The target is a colicin D domain-containing protein from Enterobacterales, possibly just one domain of it: VIFVISDTKKNRETLTKFRDAIEEHLSDKDTVEKGTYRREKGSKVYFNPNTMNVVIIKSNGEFLSGWKINPDADNGRIYLETGEL

The starting design is a 92-residue minibinder: SVSFEEEVEEIIPDARDFLREVRRAIDTVSDEILEEFIEMLTLLIRYLNYLIDQLEQQGRRGNETLIRRLQSNRNEARQLLSALRRARRRRQ

Modelled complex:
């Protein structure tokens, strides 16, 4: 029996777009390594001040996670001031 | 016009449907499709991590149901990725 994987195209497009967004963040000239992430020793935090996004990369080079920093929230303000995530 | 939460609501059933397809096909697909499933699940888990963490940053209490649904998808994706890697090993 041959399975047709018709939904794979939509999912691949979504996942590829996300991967490309991460690569764009990491290659952006304004993105800087800033701060630390308490939950993953050896990881690096890459912050873009124009988008307010962070991307966290493990010591082995793999993407760990990311999100948009909210400067009006306590944890966002602390990160911007001290670098501690 | 579509909010982030509305985008997440659409992603959840799409991810579930994809995971169901992988589960149904894991024992019968070609080596080429097997590798594609491994690649896609790797990317999906990273995307689910992002969605979960983004929702938590916006407010866990308002997003608890969405976060739990995403975590369920992520758990299933992790299990299937492990199964796919074992299947790849058996074919070598």
């Amino acid at each position: 029996v041959i399975f047709v994987i018709s939904d794979t195209k939509k999912n691949r497009e979504t996942l590829t777009k996300f991967r490309d967004a991460i690569e764009e963040h990491l290659s952006d000239k304004d993105t800087v390594e800033k701060g630390t992430y308490r939950r993953e020793k050896g990881s690096k935090v890459y912050f873009n001040p124009n988008t307010m996004n962070v991307v966290i990369i493990k010591s082995n080079g793999e993407f760990l996670s990311g999100w948009k920093i909210n400067p009006d929230a306590d944890n966002g303000r602390i990160y911007l001031e001290t670098g501690e995530l | 016009s579509v909010s982030f939460e509305e985008e997440v609501e659409e992603i959840i059933p799409d991810a579930r449907d994809f995971l169901r397809e992988v589960r149904r096909a894991i024992d019968t697909v070609s080596d080429e499709i097997l590798e594609e499933f491994i690649e896609m699940l790797t990317l999906l888990i990273r995307y689910l991590n992002y969605l979960i963490d983004q929702l938590e940053q916006q407010g866990r209490r308002g997003n608890e149901t969405l976060i739990r649904r995403l975590q369920s998808n992520r758990n299933e994706a992790r299990q299937l990725l492990s199964a796919l890697r074992r299947a790849r090993r058996r074919r070598q």

The site combines a helical face of the target, carrying R12, L15, F18 and R19, with a strand running from L64 to W67 and the loop residue F63 just before it. The binder's second helix makes most of the contacts, laying M40, L43, L44 and Y47 against the helical face and reaching the strand with D53, Q54 and Q57. Its first helix adds contacts near the target's N-terminus.

All structures and binding effects here are computed from models, not measured. Each design is built on, and compared with, the best so far, called the incumbent.

## Design 1: E21M, E39M, L43K

Together, E21M, E39M and L43K are predicted to be severely damaging, and no reliable binding mode emerges. In the incumbent, E21 hydrogen bonds to the backbone of target I5, E39 grazes target R12 and R19, and L43 rests against target L15 and R19. A lysine beside that arginine could be repelled, though the edits cannot be separated.

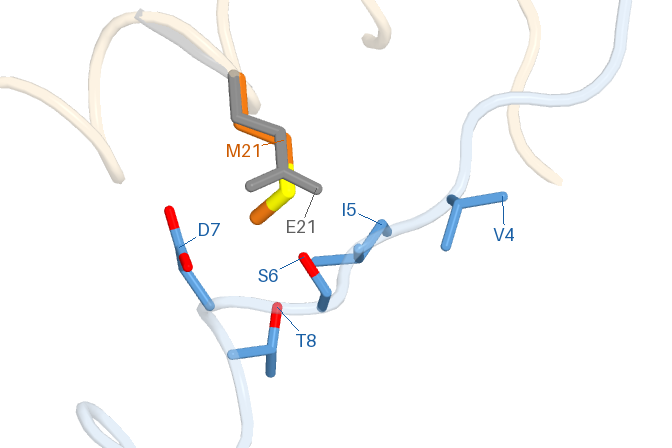
E21M overlaid on the earlier pose near target I5, with the old side chain gray, the new one orange and target residues blue. Only one of the repeated predictions is pictured each time, with dashes for its possible hydrogen bonds; a bond that most other predictions lack is treated as absent in the text.

## Design 2: R24L, N49S, Q54I

With R24L, N49S and Q54I, the design underperforms badly in silico and cannot be placed with confidence. R24 has no lasting target contact, N49 brushes target L64 and S65, and Q54 hydrogen bonds to the backbone of target K68. Disturbing the polar residues along the strand may be responsible, but no single edit can be blamed.

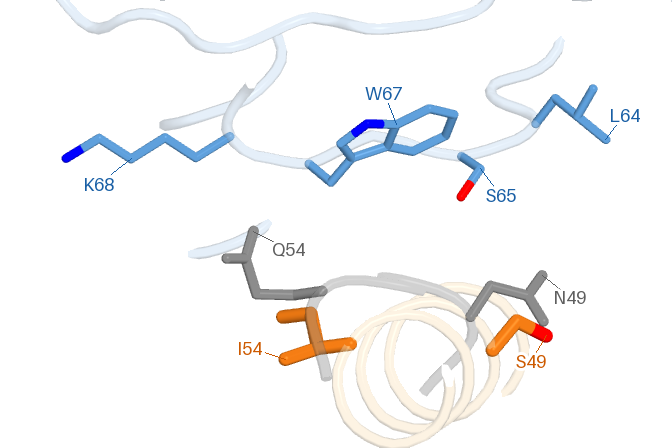
Q54I and N49S beside target L64, S65, W67 and K68.

## Design 3: D14N, A25L, E39M

D14N, A25L and E39M are predicted to destabilize the complex. Neutralizing D14 removes its salt bridge to target K10, a plausible cost, and none of the new side chains holds a target contact. The binder repositions, bringing Y50 against target G66 and Q54 against target W67, without recovering the loss.

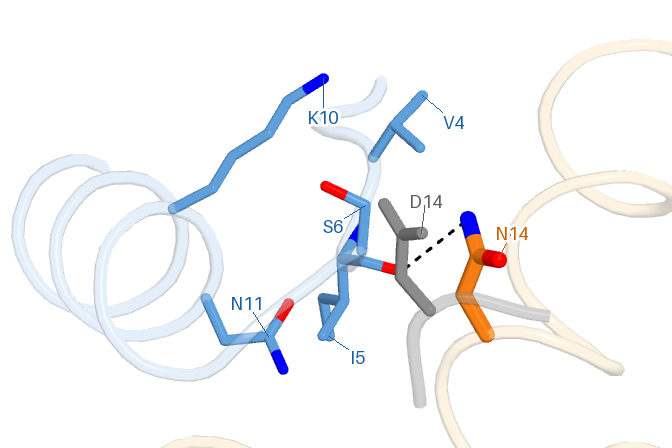
D14N near target S6, K10 and N11.

## Design 4: Y50W

The single edit Y50W underperforms in silico. Like the tyrosine, the tryptophan touches target F18, and it adds packing and a backbone hydrogen bond at target G66. The binder also moves, with Q54 picking up target G66 and W67. These added contacts do not explain the decline.

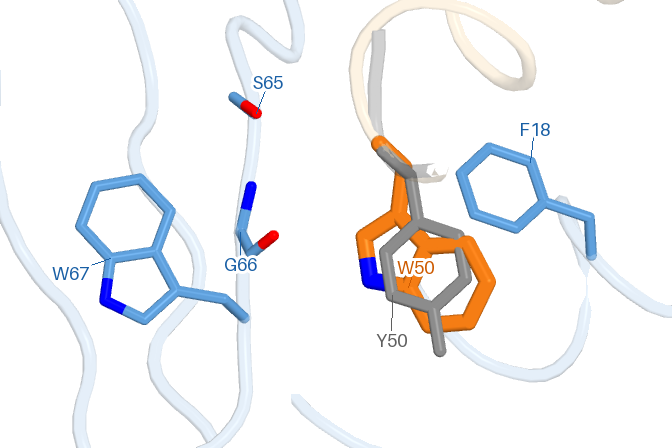
Y50W among target F18, S65, G66 and W67.

## Design 5: L43I

L43I is predicted to be damaging. Isoleucine meets the same target residues as leucine, L15 and R19, but the binder settles differently, with M40 reaching target L15 and Y50 reaching target G66. Branching closer to the backbone may make isoleucine an awkward fit despite its similar hydrophobicity.

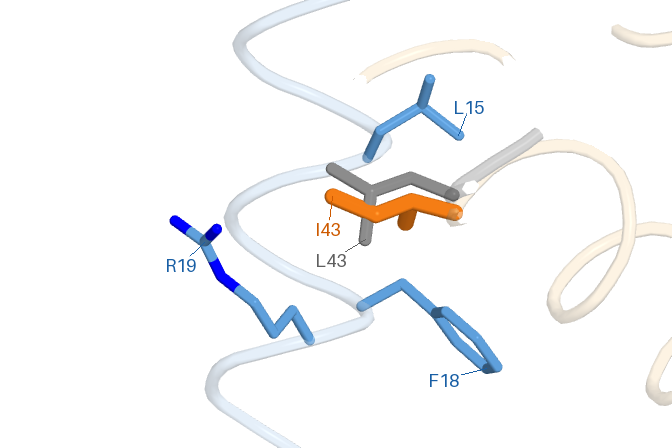
L43I beside target L15, F18 and R19.

## Design 6: Y50E

Y50E is predicted to destabilize the complex sharply, leaving no dependable pose. The edit replaces an aromatic ring lying against target F18 with a carboxylate. Burying a charge on that nonpolar surface is probably costly, because it gives up water without finding a partner.

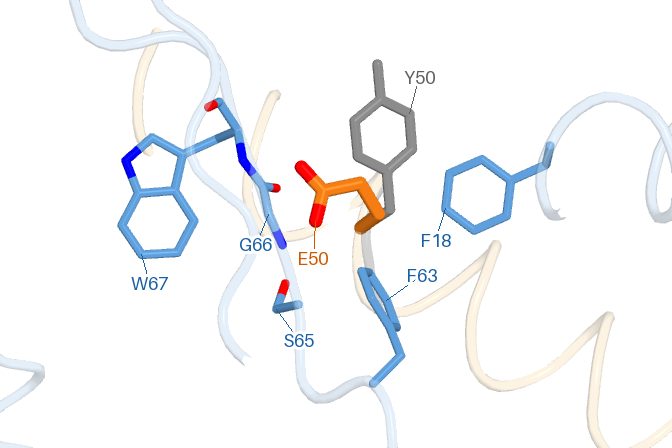
Y50E overlaid on the earlier pose near target F18, F63 and W67.

## Design 7: D53V

D53V underperforms by a wide margin in silico, and the binder's placement becomes uncertain. The aspartate hydrogen bonds to target S65 while leaning on target W67. Valine offers a nonpolar surface but no side-chain hydrogen bond, suggesting that the polar link matters.

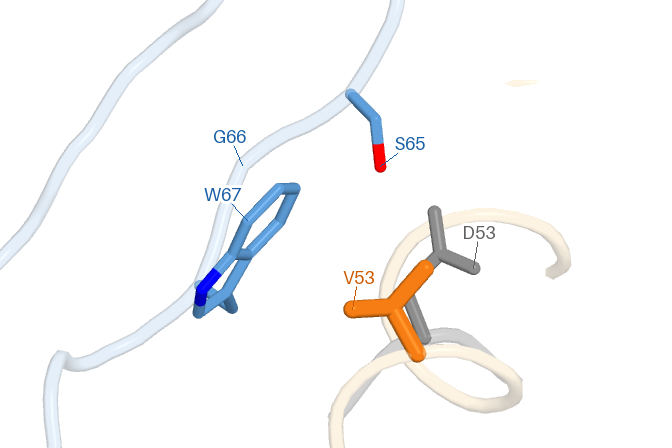
D53V beside target S65, G66 and W67.

## Design 8: R24L, F37D, Q57E

The combination of R24L, F37D and Q57E is predicted to be damaging. Position 24 stays off the interface, and D37 trades a glancing contact with target I5 for a salt bridge to target R12. E57 still touches target W67 but loses the hydrogen bond to target N75, and the binder changes position. The new salt bridge apparently cannot offset the other changes.

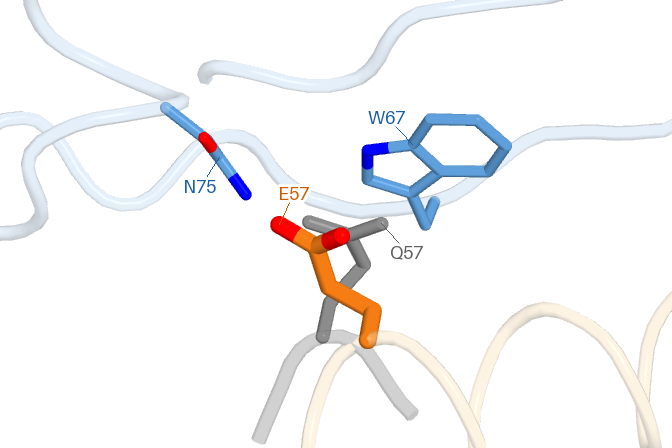
Q57E beside target W67 and N75.

## Design 9: L44I

On its own, L44I is predicted to be highly damaging, with no convincing complex. L44 sits against target L15, as its neighbor L43 does. Since the edit only moves a methyl group, this patch seems to select for shape as well as hydrophobicity.

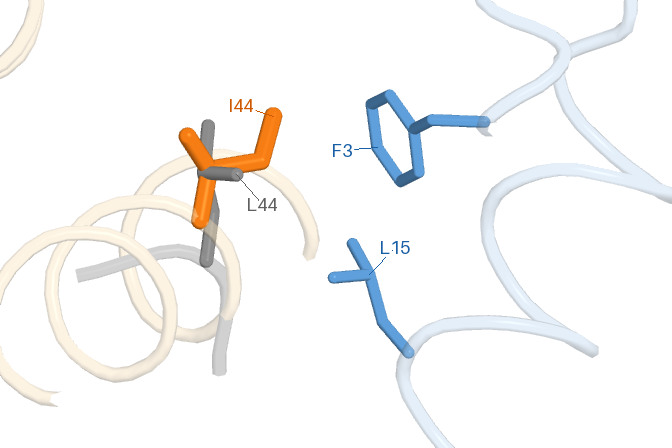
L44I near target F3 and L15.

## Design 10: F18L, R46K, Y50I

F18L, R46K and Y50I underperform as a set in silico. Binder L18 sits more firmly against target N11, and K46 adds target F18 to the existing F63 contact. I50 keeps target F18 and extends to F63, S65 and G66. The wider footprint offers no clear reason for the result.

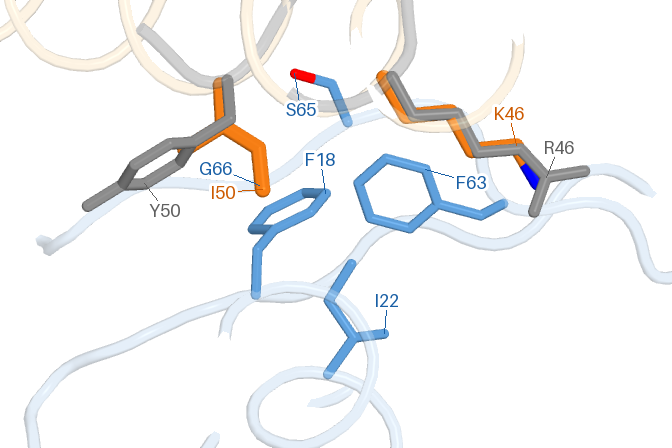
Y50I and R46K near target F18, F63, S65 and G66.

## Design 11: M40F, L43E, L44Q

A large destabilization is predicted for M40F, L43E and L44Q, and the model finds no trustworthy arrangement. In the incumbent, flexible M40 fits among target T8, N11 and R12, while both leucines cover target L15. A rigid ring and polar replacements for the leucines probably disrupt this patch, though their shares are unknown.

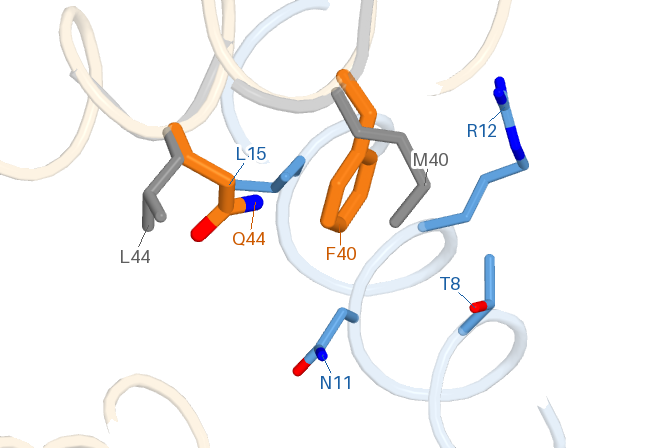
M40F and L44Q overlaid on the earlier pose near target T8, N11, R12 and L15.

## Design 12: Q58E

Q58E outperforms the incumbent in silico and takes its place. Neither glutamine nor glutamate keeps a target contact here, though nearby Q54 now rests against target W67. The benefit may be indirect, through charge or helix positioning, but the contacts do not settle it.

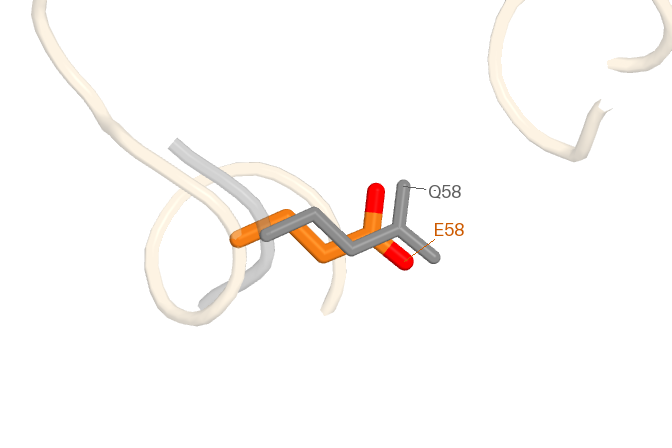
Q58E, with no target residue close enough to be drawn.

## Design 13: Y50W

Added to the incumbent carrying Q58E, Y50W is predicted to destabilize the complex. The tryptophan touches target F18, F63 and S65, and both it and Q54 hydrogen bond to the backbone of target G66. However, N49 loses the hydrogen bonds it makes in this incumbent to target L64 and S65, and D53 stops leaning on target W67. The larger ring may be accommodated at its neighbors' expense.

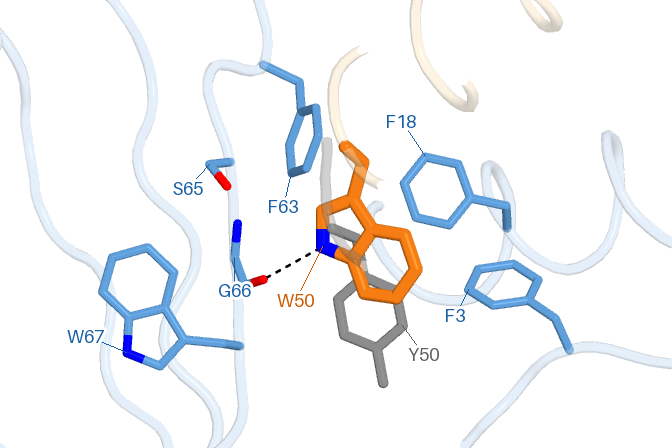
Y50W among target F18, F63, S65, G66 and W67.

## Design 14: R46F

R46F is predicted to be strongly advantageous and is carried forward. The arginine lies against target F63; phenylalanine keeps that contact and adds target E62, while M40 gains target L15. An aromatic ring probably suits F63 better than a charged, flexible chain that is costly to pull out of water.

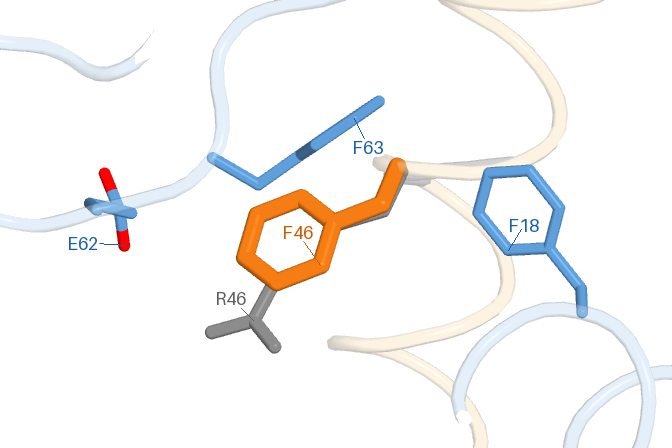
R46F beside target F18, E62 and F63.

## Design 15: F18L, Y50W, Q54S

F18L, Y50W and Q54S together outperform in silico, and all three join the incumbent. Binder L18 touches target N11 where the phenylalanine touched T8. W50 spreads from target F18 to I22, N53, F63, G66 and W67. The small S54 only skims the strand, giving up the hydrogen bond to target K68. Elsewhere, E21 loses target V4, M40 loses target T8, and E39 loses a salt bridge to target R12.

Y50W alone underperformed in both earlier backgrounds, so context seems to matter. Serine may leave room for the ring, or F46 may help seat it, but no design isolates either effect.

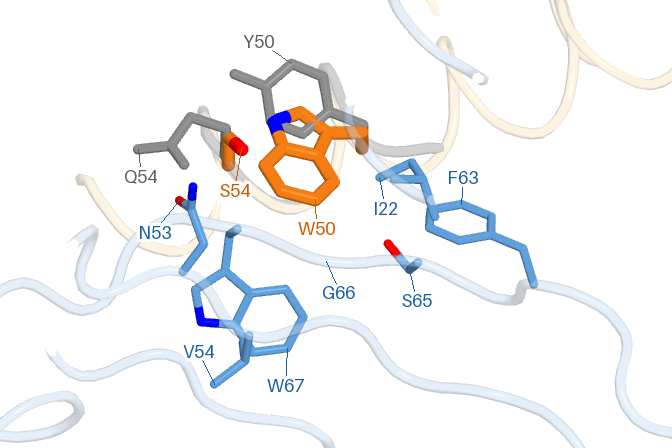
Y50W and Q54S near target I22, N53, F63, G66 and W67.

## Design 16: E10R, E36R, L43I

E10R, E36R and L43I are predicted to be damaging. Position 10 stays clear of the target, but E36R turns a salt bridge with target R12 into a meeting of positive charges. I43 retains target L15 and R19, while F46 loses target E62 and E21 approaches the like-charged target D7. Repulsion probably contributes, though L43I also underperformed alone.

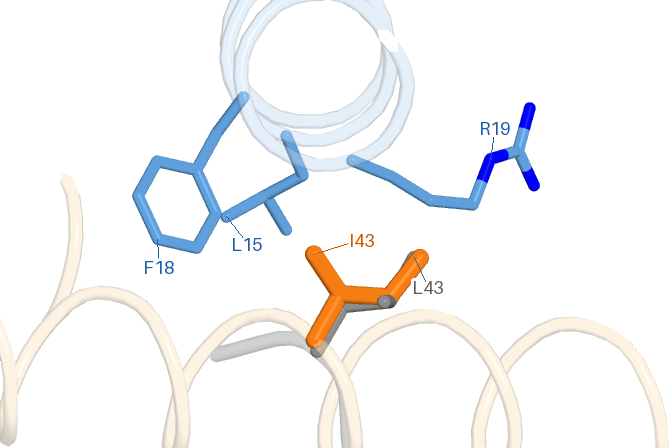
L43I beside target L15, F18 and R19.

## Design 17: D53L

For D53L, the prediction is a steep loss of stability, with no well-defined pose. Leucine is close to aspartate in shape and could in principle cover target W67, but it cannot hydrogen bond to target S65. As with valine, the missing polar group is the likely cause.

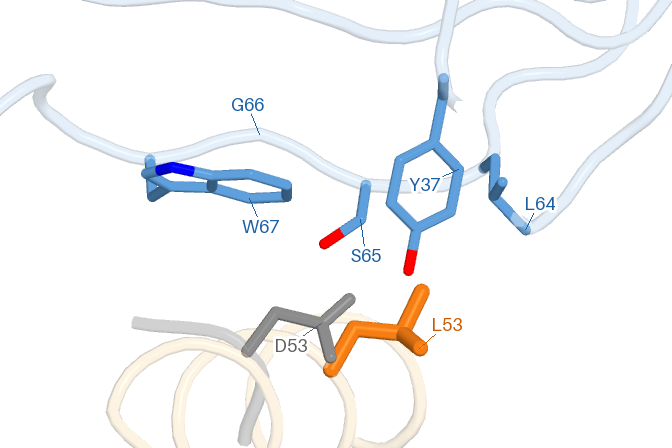
D53L near target S65, G66 and W67.

## Design 18: E7P, D14G, L18A

E7P, D14G and L18A underperform heavily in silico. P7 loses the glutamate's packing and backbone hydrogen bond with target V1. G14 and A18 only graze target N11, and position 14 no longer reaches target S6. As the binder moves, M40, Y47 and W50 lose target N11, T14 and I22, respectively. Proline and glycine may also weaken the first helix itself.

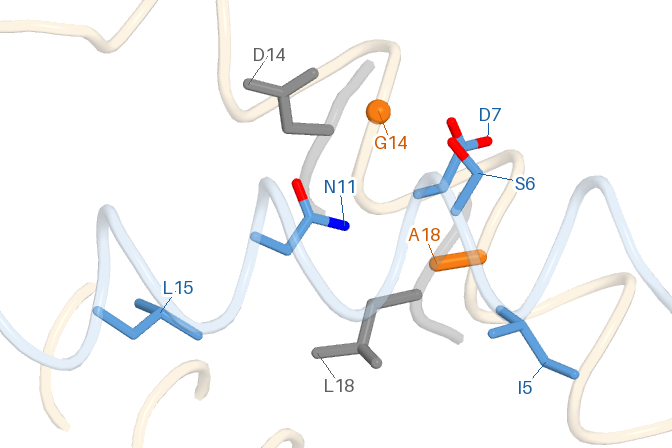
D14G and L18A near target S6 and N11.

## What the target wants

The best design overall is design 15, which carries F18L, R46F, Y50W, Q54S and Q58E. It far outperforms the start in silico, and its interface is predicted with confidence.

Its sequence is: SVSFEEEVEEIIPDARDLLREVRRAIDTVSDEILEEFIEMLTLLIFYLNWLIDSLEQEGRRGNETLIRRLQSNRNEARQLLSALRRARRRRQ

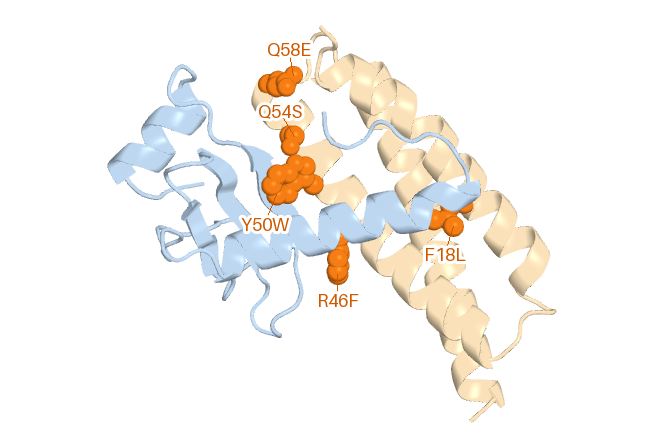
The final complex, with the target pale blue, the binder pale orange and side chains that differ from the start as orange spheres.

The predictions favor a nonpolar center on the binder's second helix: leucines at 43 and 44 against target L15, flanked by M40 and Y47, and phenylalanine at 46 against target F63, the most clearly beneficial single edit. Position 50 does best with an aromatic ring against target F18, though tryptophan is favored only in the company of L18, F46 and S54.

Around that center, the preferred design is polar. D53 hydrogen bonds to target S65, N49 follows the strand, Q57 reaches target N75, and E36 and E39 pair with target R12 and R19. On the first helix, E7, I11, D14 and L18 hold the target's N-terminal region. Glutamate at 58 is favored despite having no lasting contact.

The predictions argue against isoleucine at 43 or 44, glutamate at 50, and nonpolar replacements for D53. On weaker evidence from combined edits, they also discourage charge at 43, positive charge facing target R12, and proline or glycine in the first helix.